Replacements in a minibinder against a Chaetoceros Cx9C protein

The binder covered a surface formed by two helical stretches of the target and an adjoining loop, where exposed nonpolar side chains lay among charged and polar ones. The target was the IMS import disulfide relay-system CHCH-CHCH-like Cx9C domain-containing protein from Chaetoceros, possibly represented here by a single domain. All structures and binding effects below were predicted by computation, and none is an experimental finding.

Target sequence: MPAVLNSNELYSLGSGVNVCCNDAIKAYNEGKRDKLHPKDNKTNIDKLESCVAAVSSGAESHCTEQYGALKSCLTDNKNSWVNCMDIRRNLDLCLVKNKLGELSS

Starting binder sequence, 86 residues: SEEMLYLQDLAEQVIKDLKKKGISNEDLEQLYFILMLMVQRHMNGDSEESKREAREMLEAFLKENPEIAKELEKNPAFKELMKKLN

In silico complex, binder last:
Amino acid sequence: MPAVLNSNELYSLGSGVNVCCNDAIKAYNEGKRDKLHPKDNKTNIDKLESCVAAVSSGAESHCTEQYGALKSCLTDNKNSWVNCMDIRRNLDLCLVKNKLGELSS
Amino acid sequence: SEEMLYLQDLAEQVIKDLKKKGISNEDLEQLYFILMLMVQRHMNGDSEESKREAREMLEAFLKENPEIAKELEKNPAFKELMKKLN
Repeated sequence: MPAVLNSNELYSLGSGVNVCCNDAIKAYNEGKRDKLHPKDNKTNIDKLESCVAAVSSGAESHCTEQYGALKSCLTDNKNSWVNCMDIRRNLDLCLVKNKLGELSS
Repeated sequence: SEEMLYLQDLAEQVIKDLKKKGISNEDLEQLYFILMLMVQRHMNGDSEESKREAREMLEAFLKENPEIAKELEKNPAFKELMKKLN
């Protein structure tokens, strides 16, 4: 069960989730748009939730330095990310790399 | 995911360019929020009504900030972003 994320962690990982999990998000939204029965769309929901958990776990275990740097930058800037965009991009790229290589490794 | 990463990069480039022009962080954050809402609704298969809502937010923001609108008209990353979102 993934840990509850505080607001600093949510601001840190939102862009990474968008990039790493876009296919799962799109499949879920397309299922809703096509009015799939909830049971038929449950697989998409489960995949999306699994992808978000994998991004969170990957940030903590495989992208620790990038994630720590971004959290520190956001804290120093009171969650105003404008001065932290390059650091956030580094985290996003690390998360993409690790999603392609399965996050459990 | 490559397209999402590319579109996010375009939006970030817009914000960096405007920051160099002295636009306030508050305005930059608001603009980025709107641009990424447009990107997300484009990429996530949202309804045409939802996508139109995001475009209207951008139009309202630019109406209230004509100096930003002027800078965006000549910004290559913004032009490419709008091209991709249509």

The first helix of this minibinder ran past the target's V19, R89 and M85. The second reached from the target's S80–V82 loop to its N18, N22 and I25. All replacements were made in the binder, and each mutant was built on and compared with the current lead, initially the starting design.

In the E12L+Y32R mutant, predicted recognition of the target was far poorer. E12, on the first helix, had packed against the target's M85 and formed a salt bridge with its R88. Y32, on the second, had touched the target's W81 and R88 and hydrogen-bonded to the latter. The mutant could not be placed reliably. Losing both polar links while bringing a positive charge near the target's R88 may have been responsible, but the two replacements were not separated.

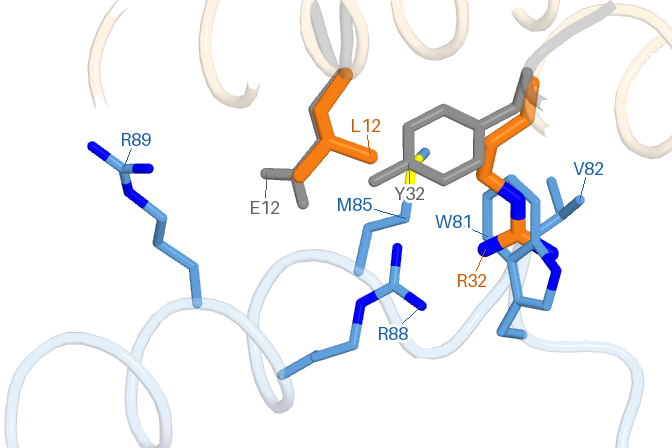
E12L+Y32R overlaid on the earlier pose near the target's W81, M85 and R88, with old side chains gray, new ones orange and target residues blue. Here and below, any dashes link polar atoms that lie close in one sampled model; the discussion ignores those that don't recur across predictions.

With E12A in place, predicted binding rose, and this mutant became the current lead. Alanine gave up the salt bridge and only grazed the target's M85, but it also removed a negative charge from beside the target's D92. Relief of that repulsion may have outweighed the lost bridge. Elsewhere, the binder's S1, I15 and E29 gained contacts with the target's V19, V82 and W81 backbone, respectively, while the binder's L5 lost touch with the target's R89 and L93.

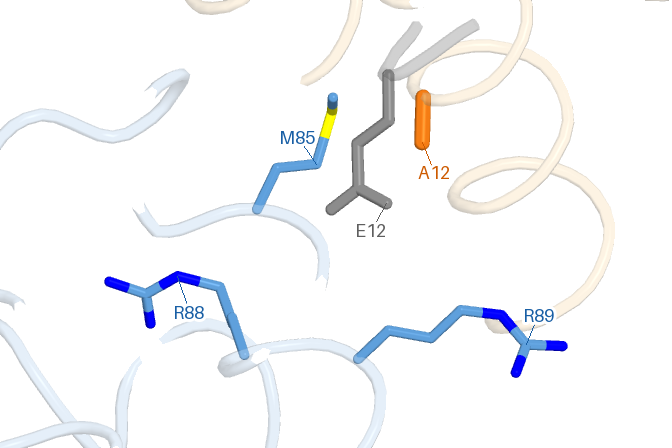
E12A beside the target's M85, R88 and R89.

When I15F was introduced, the current lead was predicted to remain by far the better binder. Isoleucine at this first-helix position had rested against the target's V82 and M85, whereas the mutant had no dependable bound arrangement. Both side chains are nonpolar, so the larger, rigid ring probably fitted the space poorly.

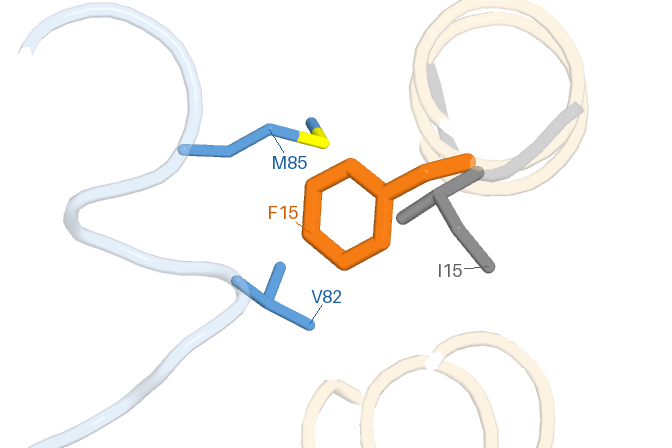
I15F overlaid on the earlier pose, with the target's V82 and M85.

The E29K+N44I mutant was predicted to recognize the target much less well. E29, on the second helix, had hydrogen-bonded to the target's S80 and to the backbone of its W81 and V82. N44, at the end of that helix, had touched the target's I25 and made a backbone hydrogen bond with its N29. No reliable complex emerged. Lysine cannot accept hydrogen bonds as a carboxylate does, which offered one explanation, although N44I may also have contributed.

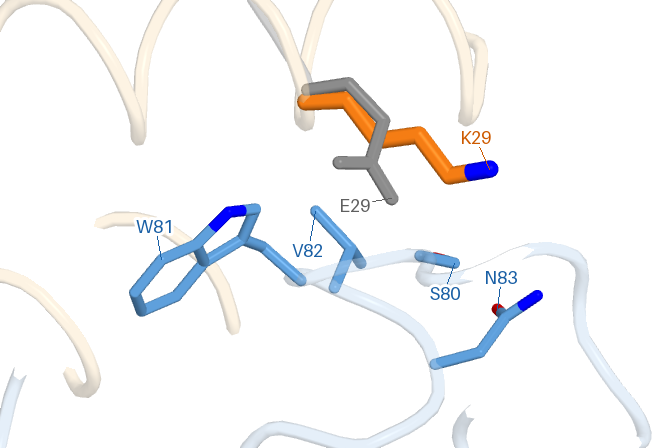
E29K overlaid on the earlier pose at the target's S80, W81, V82 and N83.

With S1W, modelled binding fell sharply. The binder's N-terminal serine had packed against the target's V19, but tryptophan merely brushed V19 and the neighboring C20. A new hydrogen bond between the binder's K19 and the target's N83 did not compensate. The large ring apparently found no pocket, though the contacts did not explain the size of the loss.

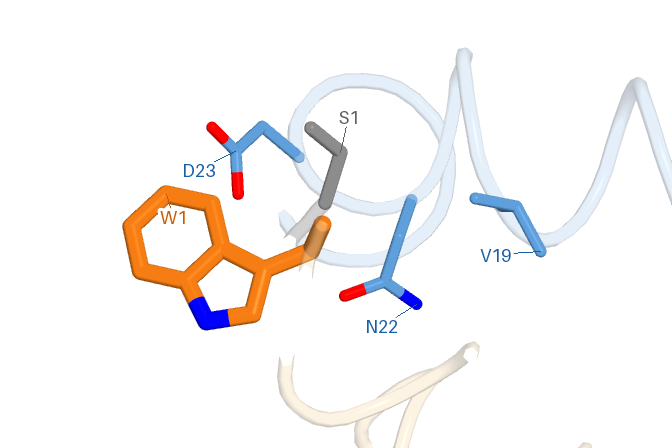
S1W near the target's V19, N22 and D23.

Against Y32V, the current lead was expected to be much the stronger binder. Tyrosine had spanned the target's W81, V82 and M85, while valine scarcely reached V82, and the binder's S1 also lost its contact with the target's V19. Valine was probably too short to cover this nonpolar patch, and its branching near the backbone is also less suited to a helix.

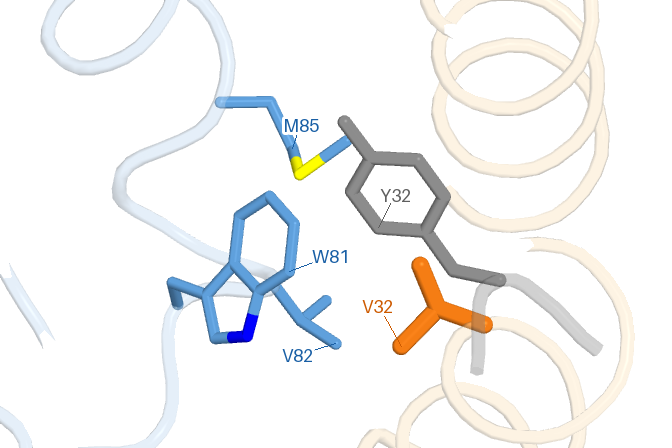
Y32V facing the target's W81, V82 and M85.

In the Q8M+G45D mutant, predicted recognition of the target improved, and both replacements were carried forward. On the first helix, Q8 had only skimmed the target's S15, V19 and D92, whereas methionine packed against V19. In the loop after the second helix, D45 kept the backbone hydrogen bond to the target's R33 and added contact with its K26. The binder's Y32 now hydrogen-bonded to the target's R88 but left V82, and the binder's N44 gained hydrogen bonds to the target's N18 and N22. A nonpolar chain beside valine and an acid near basic residues were both plausible gains, but neither was tested alone.

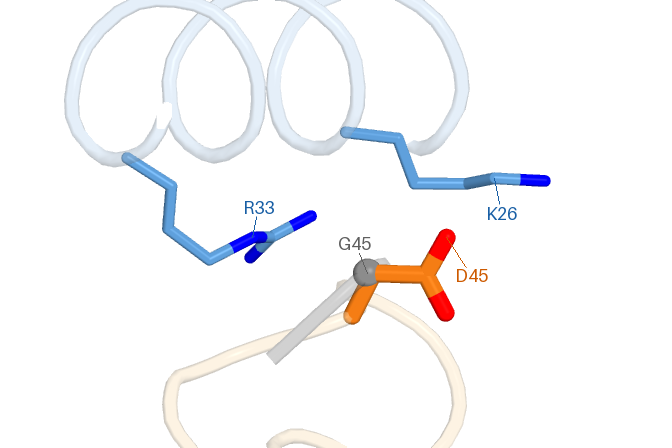
G45D with the target's K26 and R33.

With E29Q in place, computed binding dropped steeply. The glutamate's hydrogen bonds to the target's S80–V82 loop could not be traced in the mutant, which lacked a reliable pose. Glutamine is nearly the same size but neutral, suggesting that the loop needed a charged hydrogen-bond acceptor.

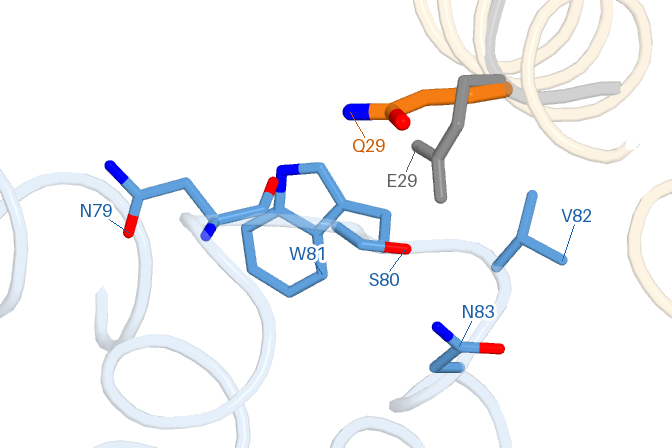
E29Q overlaid on the earlier pose beside the target's loop from N79 to N83.

After M36I was made, the current lead remained far ahead in predicted binding. M36, on the second helix, had lain against the target's R88, and the isoleucine mutant could not be positioned with confidence. A flexible, unbranched methionine may follow an arginine side chain in a way that the shorter, branched isoleucine cannot.

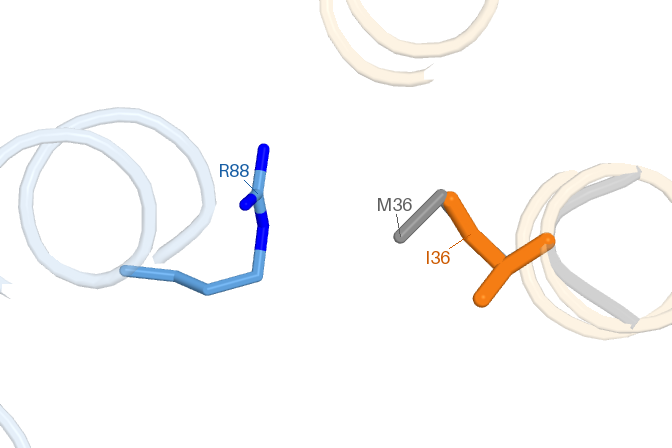
M36I overlaid on the earlier pose next to the target's R88.

For the Y32L mutant, recognition of the target was predicted to be poorer. Leucine kept tyrosine's contacts with the target's W81 and M85 and added V82, but it could not hydrogen-bond to R88. The binder's A12 also lost contact with the target's M85. The setback was milder than valine's had been against an earlier lead, consistent with nonpolar reach supplying part of tyrosine's contribution and the ring and hydroxyl supplying the rest.

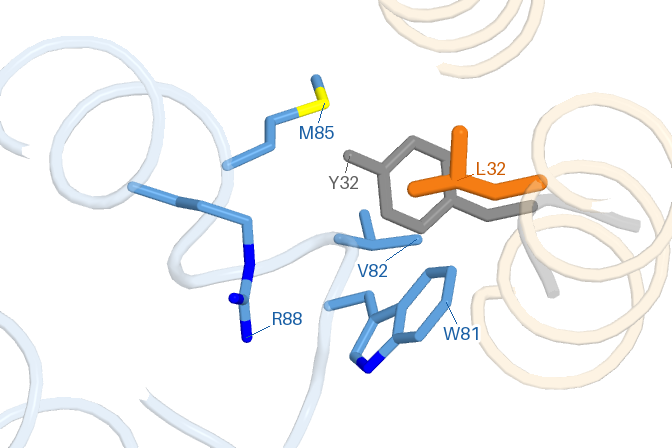
Y32L among the target's W81, V82, M85 and R88.

With D9V, predicted binding fell a long way. D9, on the first helix, had packed against the target's R89 and formed a salt bridge with it, and no trustworthy pose was found for the mutant. Valine offered the arginine no countercharge, which probably accounted for much of the loss.

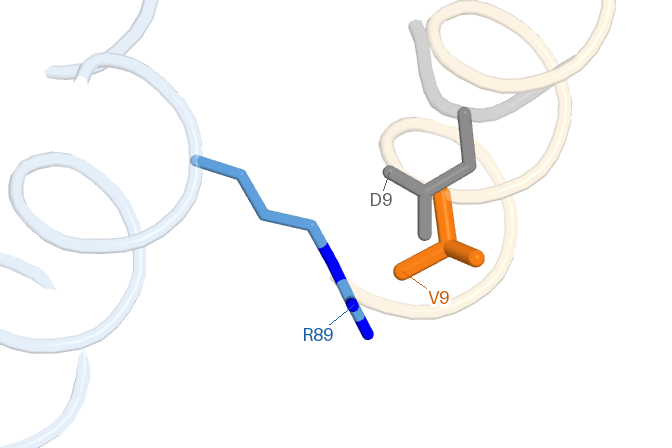
D9V beside the target's R89.

Compared with K16Q+L28I, the current lead was modelled as a far better binder. K16, on the first helix, had touched the target's M85 and formed a salt bridge with its D86, while L28, on the second, had packed against the target's V82. The mutant's placement was uncertain. Either the lost charge or the altered branching could have been responsible.

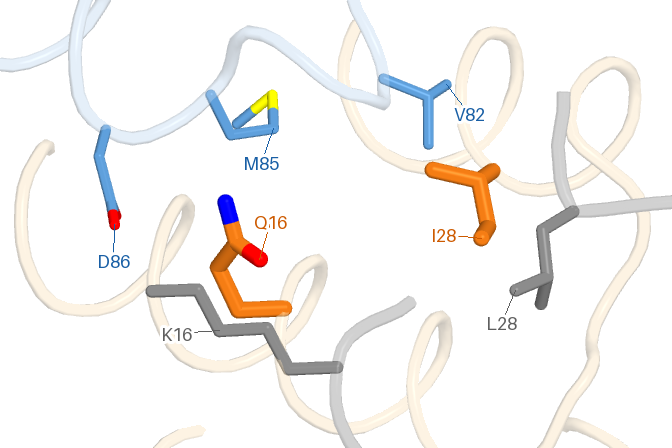
K16Q+L28I with the target's V82, M85 and D86.

In the K16L mutant, predicted recognition was far weaker, again without a reliable pose. Leucine could in principle have packed against the target's M85, but it could not pair with D86. This single replacement suggested that lysine's charge mattered, in agreement with the preceding mutant.

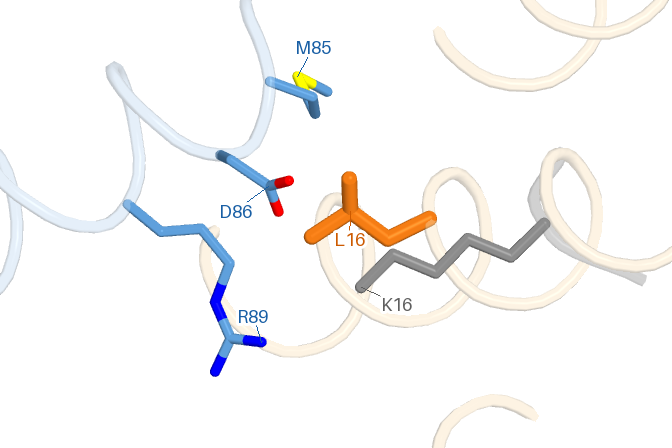
K16L near the target's M85, D86 and R89.

With M8N+A12M in place, predicted binding stayed about level, and the current lead was kept. Asparagine made only marginal contact with the target's V19, while methionine at binder position 12 extended from the target's M85 to D86 and R89. The binder's L5 gained the target's L93 and V96, and the binder's Y32 exchanged its hydrogen bond to R88 for contact with V82. Gains and losses may have cancelled. Position 12 evidently had room for a larger neutral residue, at least in this pairing.

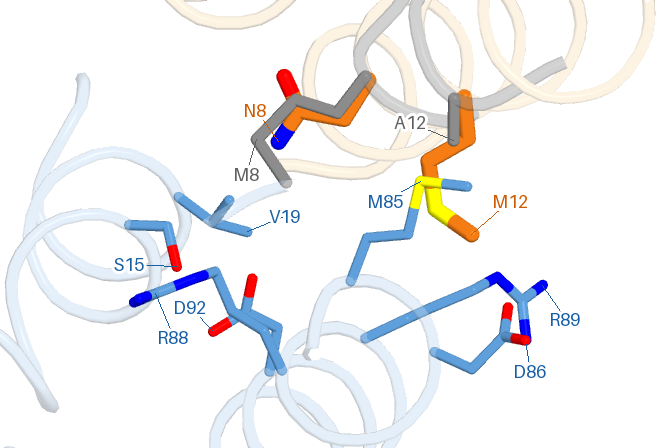
M8N+A12M with the target's V19, M85, D86, R88 and R89.

Once E29D was introduced, the current lead was outperformed in predicted binding, and the mutant took its place. Aspartate made the same contacts as glutamate, packing against the target's S80 and V82 and hydrogen-bonding to S80 and the W81 and V82 backbone. The contacts therefore did not explain the gain. A shorter side chain may have held the same charge against the loop with less loss of flexibility.

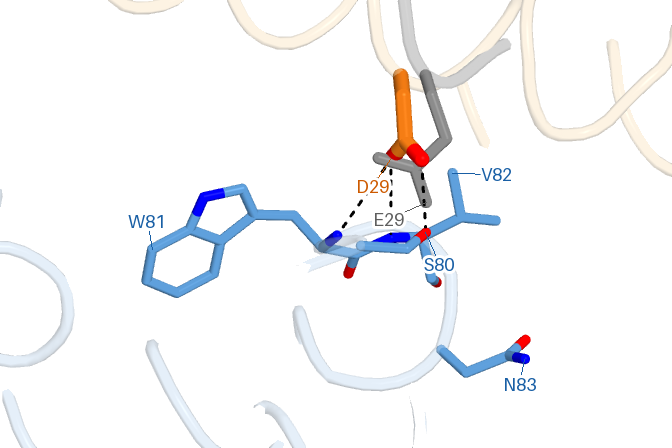
E29D at the target's S80, W81, V82 and N83.

In the Q40A mutant, predicted recognition of the target was essentially unchanged, and the replacement was not retained. Q40, on the second helix, had packed against the target's N18, which alanine hardly reached, while the binder's M8 gained contact with the target's S15. The glutamine contact appeared to contribute little, or to be easily offset.

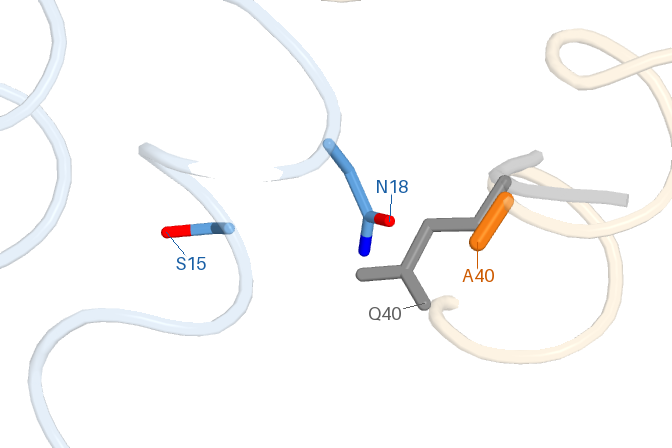
Q40A near the target's S15 and N18.

The best design overall carried Q8M+E12A+E29D+G45D. It was predicted to bind far better than the starting design, and its interface was modelled with confidence.

Final binder sequence: SEEMLYLMDLAAQVIKDLKKKGISNEDLDQLYFILMLMVQRHMNDDSEESKREAREMLEAFLKENPEIAKELEKNPAFKELMKKLN

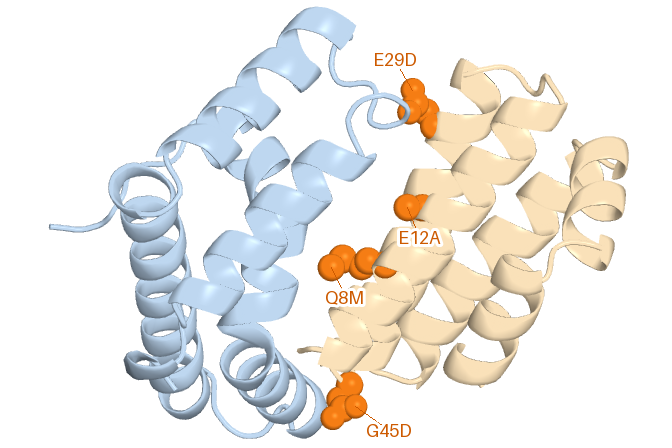
The whole final complex, with the target pale blue, the binder pale orange and the side chains that differ from the start shown as orange spheres.

The predictions favored a binder that covered the target's W81, V82 and M85 with well-fitted side chains and matched the polar groups around them. On the binder, this meant isoleucine at 15, tyrosine at 32 and methionine at 36, the last two also engaging the target's R88. It also meant an acid at 29 for the target's loop, preferably aspartate, an acid at 9 for the target's R89, and lysine at 16 for its D86. A neutral residue was preferred at binder position 12, near the target's D92. M8 and D45 were supported only as a pair, and position 40 tolerated alanine. The predictions argued against removing the charges at binder positions 9, 16 or 29, placing large rings at 1 or 15, and shortening the side chains at 32 or 36.